# Antibody variants against a Streptomyces DUF433 protein

An arginine projects from a strand of our target, a DUF433 domain-containing protein from Streptomyces, and meets two acidic side chains of the starting antibody Fv. The heavy chain (VH) also covers a neighboring target loop, while the light chain (VL) lies against a strand and a helix. Nothing here is measured: the structures are predicted, and each outcome is a computed assessment of the interface.

Target: MATFPRIVVHAPDAIGGRRVHVDSTILGRATSVRDLVEFFRRAEIPIDEDEIPTTPLIEWRGGGPDVWPAAE

Starting Fv: VH: QVQLVQSGAEVKKPGASVKVSCKASGYTFLSSSINWMRQAPGQGLEWMGWILPADGYITYADKFQGRVTFTLDTSISTAYMELSRLRSDDTAVYYCAREEITGDYSDIQAAIWGQGTLVTVSS VL: DVVMTQSPLSLPVTLGQPASISCRSSQSVVDVNGNNWLHWYLQKPGQSPQLLIYLASNRYSGVPDRFSGSGSGTDFTLKISRVEAEDVGVYYCMQSLFEPETFGQGTKLEIK

In silico complex, binder last:
Amino acid sequence: MATFPRIVVHAPDAIGGRRVHVDSTILGRATSVRDLVEFFRRAEIPIDEDEIPTTPLIEWRGGGPDVWPAAE
Amino acid sequence: QVQLVQSGAEVKKPGASVKVSCKASGYTFLSSSINWMRQAPGQGLEWMGWILPADGYITYADKFQGRVTFTLDTSISTAYMELSRLRSDDTAVYYCAREEITGDYSDIQAAIWGQGTLVTVSS
Amino acid sequence: DVVMTQSPLSLPVTLGQPASISCRSSQSVVDVNGNNWLHWYLQKPGQSPQLLIYLASNRYSGVPDRFSGSGSGTDFTLKISRVEAEDVGVYYCMQSLFEPETFGQGTKLEIK
Repeated sequence: MATFPRIVVHAPDAIGGRRVHVDSTILGRATSVRDLVEFFRRAEIPIDEDEIPTTPLIEWRGGGPDVWPAAE
Repeated sequence: QVQLVQSGAEVKKPGASVKVSCKASGYTFLSSSINWMRQAPGQGLEWMGWILPADGYITYADKFQGRVTFTLDTSISTAYMELSRLRSDDTAVYYCAREEITGDYSDIQAAIWGQGTLVTVSS
Repeated sequence: DVVMTQSPLSLPVTLGQPASISCRSSQSVVDVNGNNWLHWYLQKPGQSPQLLIYLASNRYSGVPDRFSGSGSGTDFTLKISRVEAEDVGVYYCMQSLFEPETFGQGTKLEIK
């Protein structure tokens, strides 16, 4: 299987977002899993919403896929 | 109010190392990335890399990979950049700069700059 | 690496007249959300750089409204509607979408 792009979801910052990048390109700052779905859709990354918590293509830093800022 | 205060000028010989400090005040240190840049005399700005205190993520520009190290002392809100095996062409003013988040999905890298630290490498 | 090309590199201007600086990137600096990760800095003589414009068109806090930024994708412009003596220095554009983050060569603005 070919090497796929590396996706990094950084630790939440003080105002409640998690930076997201693919390889060396910034996708944006997500505040929920739904933001990730939109980033991946726009970037044509074939990761469905139900794959996000478990896919090995995503490196989660400072907290797993269930760690999001308090509701805003 | 937000300030980044860097350590004083240094004179080094080739082959030595230098460690520049960058002390932050007036904001929460862990929440903002710190970028390091340098500027050789009479030349433009060059990005050296970035550290995110919140998760320990570090990127070094390829040009400096293997010679530069970023570290933190969160107890005194201070970032450090150490450059080893110095050469005469490492003579430059070294800057730290922090990001500012605008309250939307974007952030401003290098919004607030320290005053700069002149490092002179001479044989 | 993304190459940032500024023009002109030297910009003599008469006090009170407008000035315009161009910045072109070797590839698009627009993220998937439509944000242009292009910023403008001024380095006054003997000082560290200071942010003027972020994300192509937003004035940073405390920056006079005679400064404006425009453009998208690969072509960006900084404009000063009326140049004042305090505007003297070197102007840099910088992209922060791709690592390594890169600066333009600088445009030296001088009063003639």

Numbering is sequential along each chain. Each variant is compared with the reference, the best design so far.

## 1. VH Y57→P

VH Y57→P is strongly disfavored by the calculation. The CDR-H2 tyrosine rests against target H10, H21 and R61, and with proline the complex cannot be placed reliably. Losing the aromatic ring and constraining the backbone could both contribute.

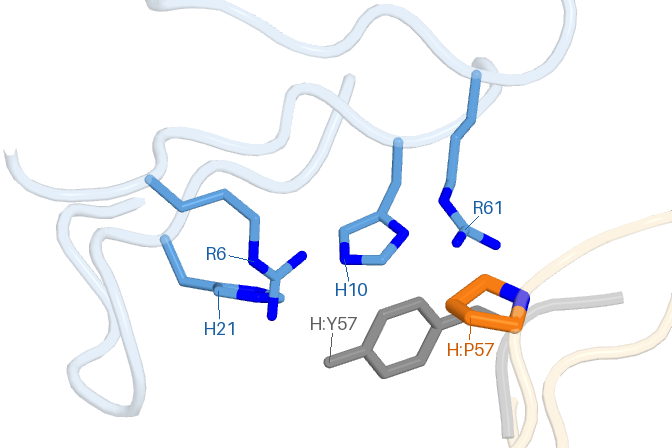
VH Y57→P overlaid on the reference pose, with the old side chain gray, the new one orange, and target R6, H10, H21 and R61 blue. Dashes in these pictures mark polar contacts in a single prediction; the discussion ignores those that don't recur across predictions.

## 2. VH E99→Y

VH E99→Y is predicted to weaken binding. This CDR-H3 glutamate forms a salt bridge with target R19, the strand arginine. Neutral tyrosine cannot replace that charge pair, which may be why the variant's pose is uncertain.

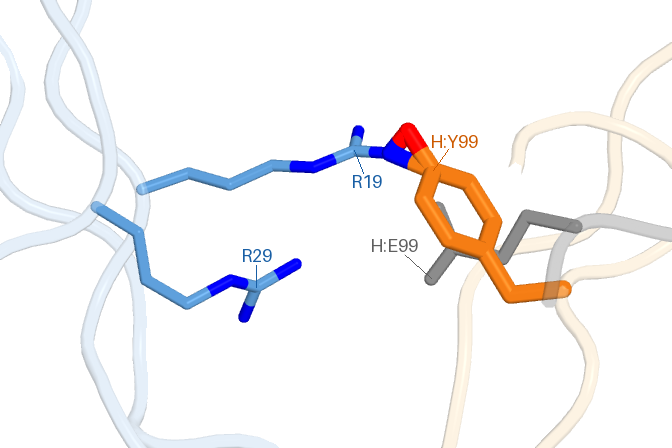
VH E99→Y beside target R19 and R29.

## 3. VH G56→Y

VH G56→Y leaves predicted binding about the same. Like the CDR-H2 glycine, tyrosine only grazes target R61, so its bulk apparently adds little. Nearby, target H21 trades VH Y57 for VH W50 as a packing partner. Glycine stays.

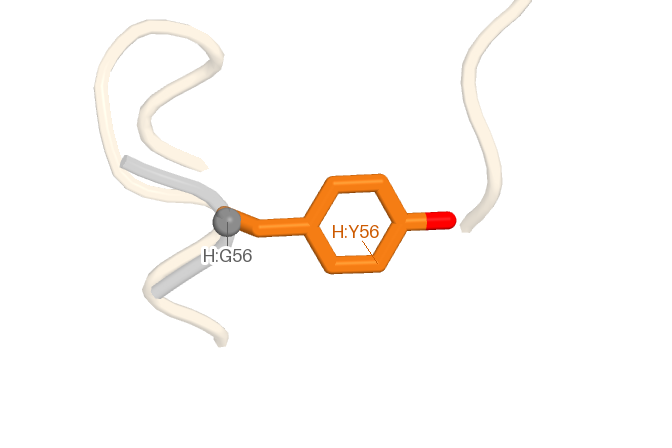
VH G56→Y, with no target residue close enough to draw.

## 4. VL L97→I

The calculation is indifferent to VL L97→I, so leucine is retained. In CDR-L3, isoleucine gives up packing against target I26 but keeps the main-chain hydrogen bond to it and the contact with target T25. VH Y57 also reaches target R6. The exact side-chain shape seems secondary here.

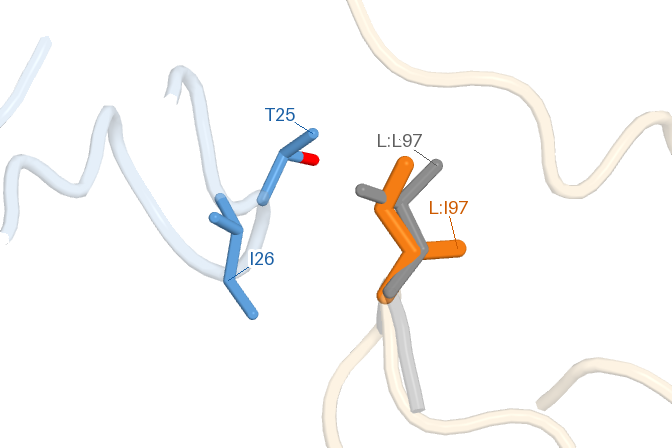
VL L97→I with target T25 and I26.

## 5. VH D55→K

With VH D55→K, the Fv is expected to be a much weaker binder. The CDR-H2 aspartate hydrogen-bonds to target H10 and the A11 backbone, and lies against target R61. Lysine yields no dependable pose, probably because it cannot accept those bonds and brings positive charge beside an arginine.

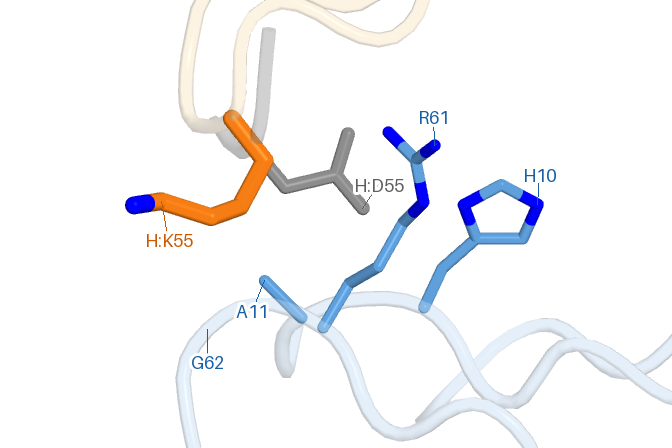
VH D55→K overlaid on the reference pose, near target H10, A11, R61 and G62.

## 6. VL D31→M

VL D31→M is inferior by the score. The aspartate only brushes target I26 and L27, yet methionine leaves the docking uncertain. The contacts do not explain this; perhaps aspartate helps shape CDR-L1.

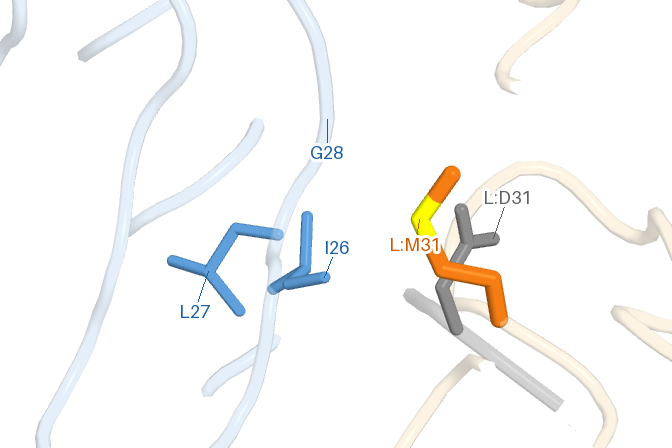
VL D31→M near target I26, L27 and G28.

## 7. VL E99→H

Predicted binding hardly moves with VL E99→H. Either residue in this CDR-L3 position makes a backbone-to-backbone hydrogen bond with target S24, which likely explains the tolerance. New contacts from VH I101 to target R29 and VH Y105 to target D35 bring no clear benefit, and glutamate stays.

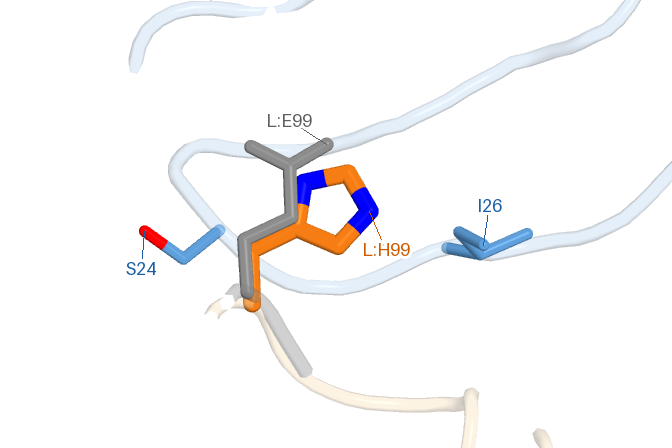
VL E99→H with target S24 and I26.

## 8. VL V32→D

VL V32→D is predicted to impair binding. The CDR-L1 valine nestles among target L27 and the helix residues F39, R42 and A43. Aspartate gives no trustworthy pose; burying a carboxylate in this largely nonpolar patch probably costs more than the nearby arginine repays.

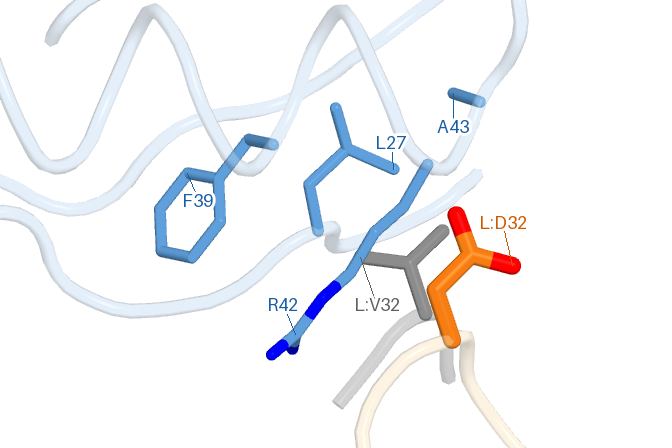
VL V32→D among target L27, F39, R42 and A43.

## 9. VH L52→Y

VH L52→Y is predicted to strengthen binding. Leucine in this CDR-H2 position contacts only target H10. Tyrosine keeps that contact, packs against target A11 and hydrogen-bonds to the backbone of A11 and P12. A ring with a polar tip seems well suited to this loop's exposed main chain.

Elsewhere, VH I101 reaches target R29, and VH W50 replaces VH Y57 against target H21. This variant becomes the reference.

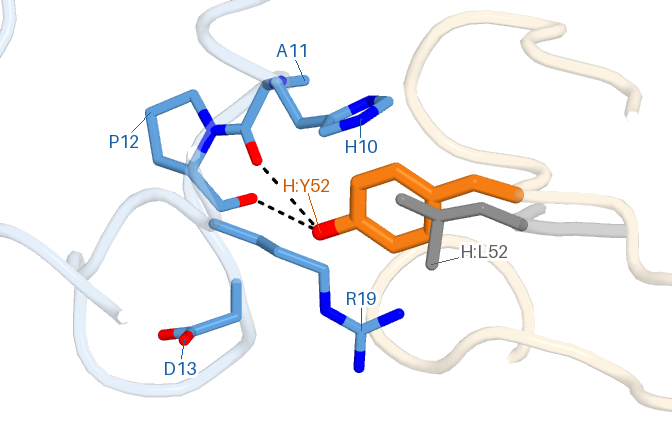
VH L52→Y beside target H10, A11, P12, D13 and R19.

## 10. VH Y57→R

By the score, VH Y57→R is far inferior. Tyrosine now covers target V8, H10 and R61, whereas arginine leaves the binding mode unresolved. Repulsion from target R61 is plausible, although the proline result suggests that losing the ring matters in itself.

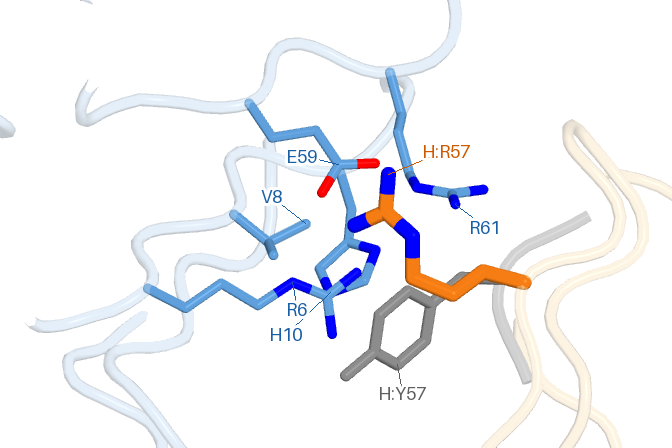
VH Y57→R overlaid on the reference pose, near target R6, V8, H10, E59 and R61.

## 11. VH E99→Y

On the updated reference, the calculation strongly disfavors VH E99→Y. Again the swap removes the salt bridge to target R19, and no reliable complex emerges. The added bonds from VH Y52 apparently cannot compensate.

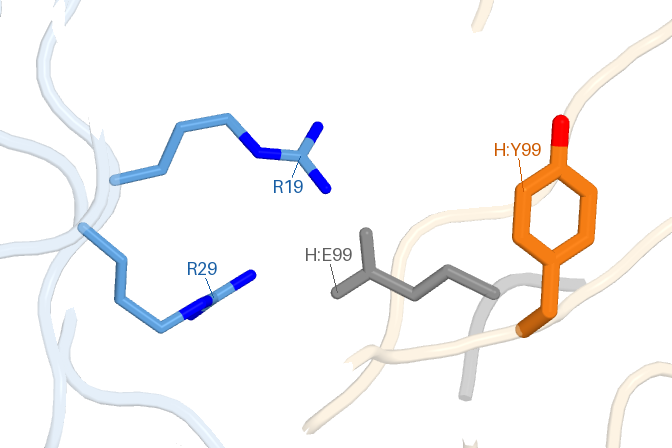
VH E99→Y overlaid on the reference pose, with target R19 and R29.

## 12. VH W50→Y

VH W50→Y is expected to give a weaker binder. The CDR-H2 tryptophan spans target H10 and H21, while tyrosine merely skims target H10 and R19, suggesting that the larger ring fills the space better. VH Y57 regains target H21, but VH Y105 loses target R29 and T31, and VH D107 loses its salt bridge to R29.

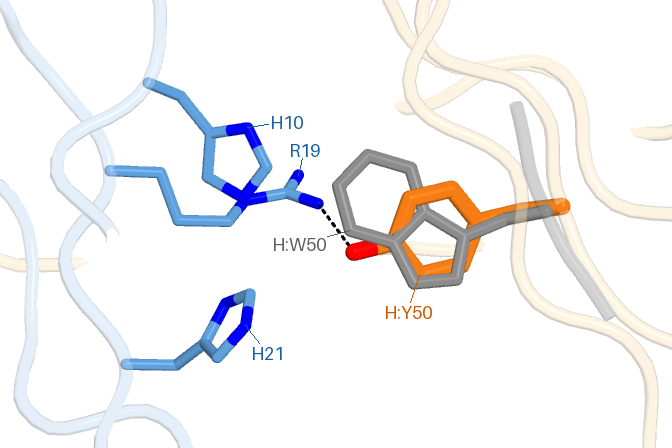
VH W50→Y with target H10, R19 and H21.

## 13. VH Y52→N

The calculation disfavors VH Y52→N. Asparagine scarcely reaches target A11, giving up the tyrosine's packing and its hydrogen bonds to the target loop backbone. Polarity without the ring's length and surface appears insufficient.

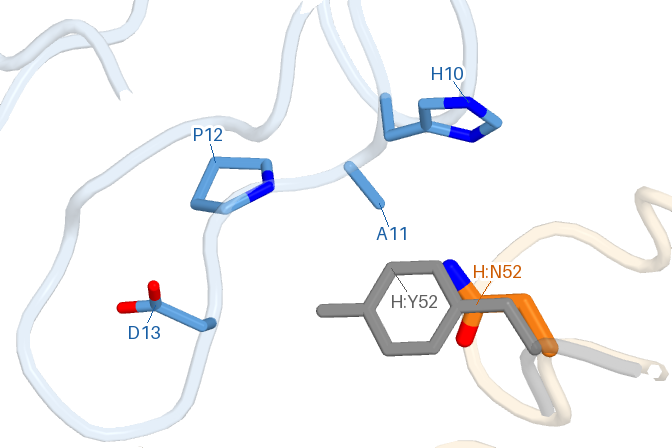
VH Y52→N beside target H10, A11, P12 and D13.

## 14. VL V32→R

VL V32→R is predicted to weaken binding sharply. Valine sits against target L27, R42 and A43, and arginine produces no credible pose. Since aspartate is also disfavored, this patch probably prefers a compact nonpolar group, with arginine adding crowding and repulsion from target R42.

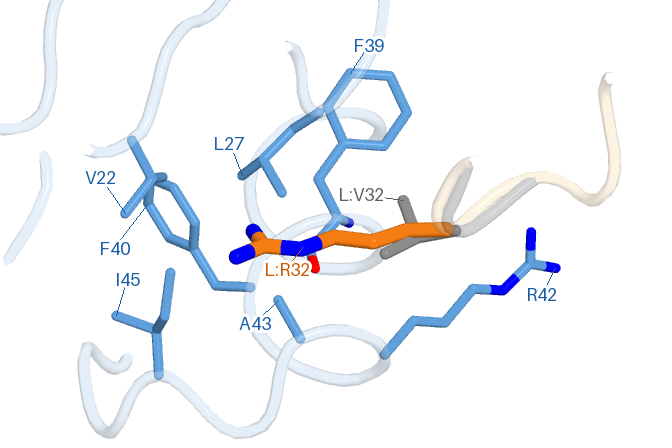
VL V32→R overlaid on the reference pose, among target residues including L27, F39, R42 and A43.

## 15. VH D107→F

VH D107→F is favored by the calculation and is carried forward. The CDR-H3 aspartate forms salt bridges with target R19 and R29; phenylalanine instead packs against target R19 and I26. Arginine offers a flat face as well as a charge, and with VH E99 still available to pair with R19, covering that surface may be worth more than a second acid.

The surroundings shift too. VH Y57 takes over target H21 from VH W50 and hydrogen-bonds to it, the VH G103 backbone bonds to target R29, and VH Y105 loses its packing against target R29 and T31.

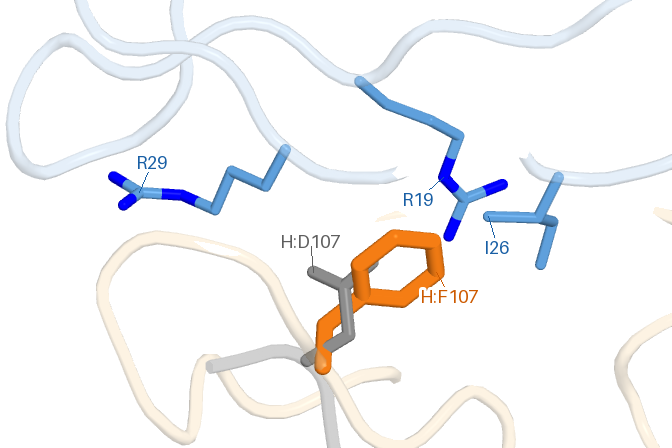
VH D107→F with target R19, I26 and R29.

## 16. VH D104→P

VH D104→P is about level by the score and is not kept. The CDR-H3 aspartate lies at the fringe of target R29 and T31. Proline's backbone accepts a hydrogen bond from R29, which VH F107 now contacts too. These gains may be offset by VH Y105 losing its bond to target D35 and its packing against target F39.

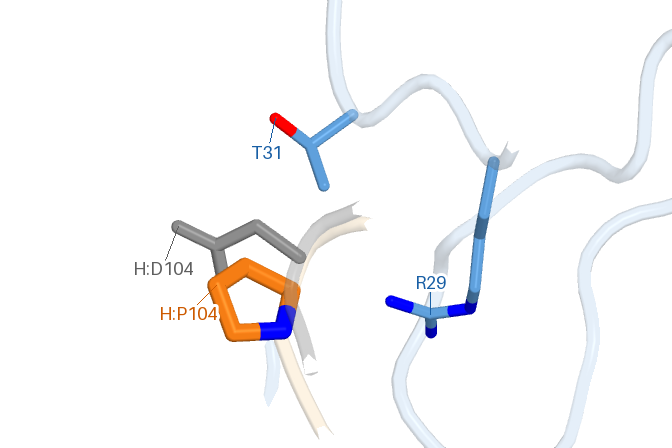
VH D104→P near target R29 and T31.

## 17. VL F98→I

VL F98→I is predicted to improve binding, making this variant the reference. The CDR-L3 phenylalanine leans on target T25, whereas isoleucine only grazes target S24 and T25. Meanwhile VH F107 gains contact with target R29, and VH Y57 loses its hydrogen bond to target H21. These contacts offer no clear explanation for the gain.

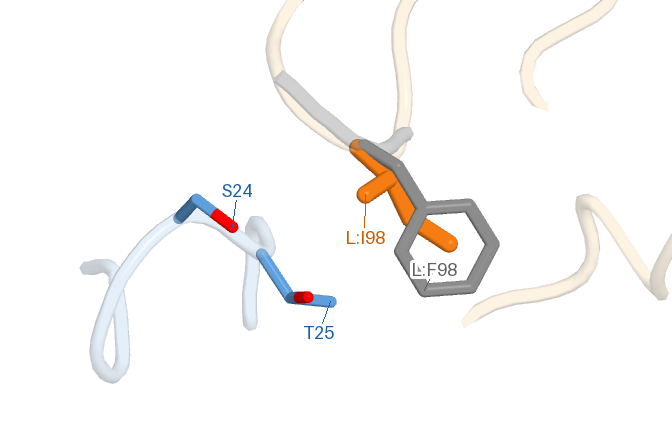
VL F98→I beside target S24 and T25.

## 18. VH S31→I

VH S31→I makes little difference to predicted binding. The CDR-H1 serine touches target D13 and A14, and isoleucine keeps only A14. Extra nonpolar bulk seems to earn nothing at this part of the loop, and serine remains.

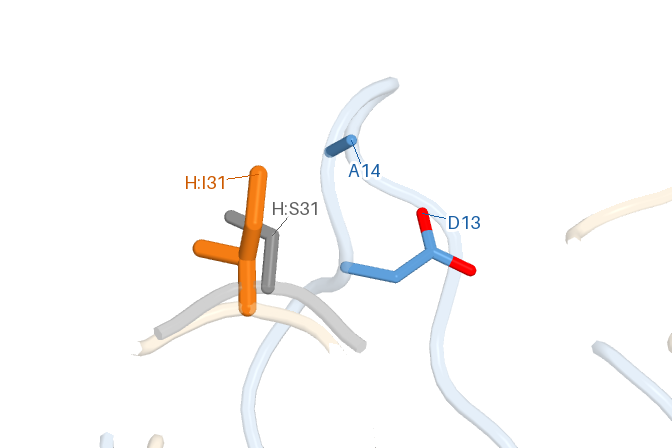
VH S31→I with target D13 and A14.

## What the predictions favor

The best design carries VH L52→Y, VH D107→F and VL F98→I. Its interface is confidently modelled, and it is expected to be a much stronger binder than the start.

Final Fv: VH: QVQLVQSGAEVKKPGASVKVSCKASGYTFLSSSINWMRQAPGQGLEWMGWIYPADGYITYADKFQGRVTFTLDTSISTAYMELSRLRSDDTAVYYCAREEITGDYSFIQAAIWGQGTLVTVSS VL: DVVMTQSPLSLPVTLGQPASISCRSSQSVVDVNGNNWLHWYLQKPGQSPQLLIYLASNRYSGVPDRFSGSGSGTDFTLKISRVEAEDVGVYYCMQSLIEPETFGQGTKLEIK

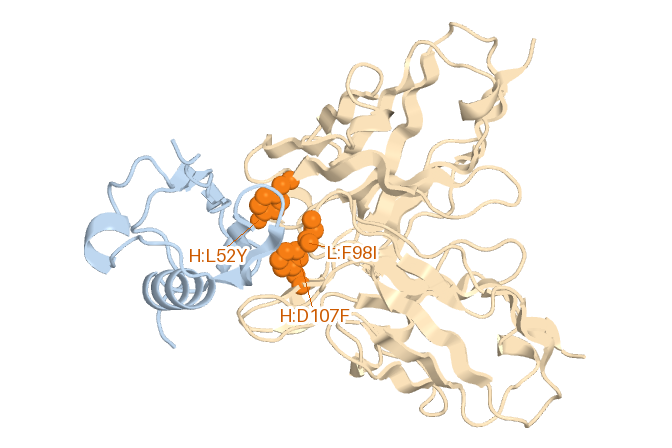
The final complex, with the target pale blue, the binder pale orange and side chains that differ from the start as orange spheres.

Around target H10 and its loop, the predictions favor an aromatic cluster with well-placed hydrogen bonds: tryptophan at VH 50, tyrosine at VH 57, and a tyrosine at VH 52 to reach the loop backbone. Aspartate at VH 55 complements target H10 and R61. Target R19 is best served by an acid at VH 99 together with an aromatic ring at VH 107.

On the light-chain side, the predictions favor a small nonpolar residue at VL 32 against the target helix, aspartate over methionine at VL 31, and isoleucine over phenylalanine at VL 98. VL 97 and VL 99 hydrogen-bond through their backbones and tolerate the swaps tried.

The changes to avoid are a charge of either sign at VL 32, positive residues facing target R61, loss of the acid at VH 99, and shrinking or removing the CDR-H2 aromatic rings.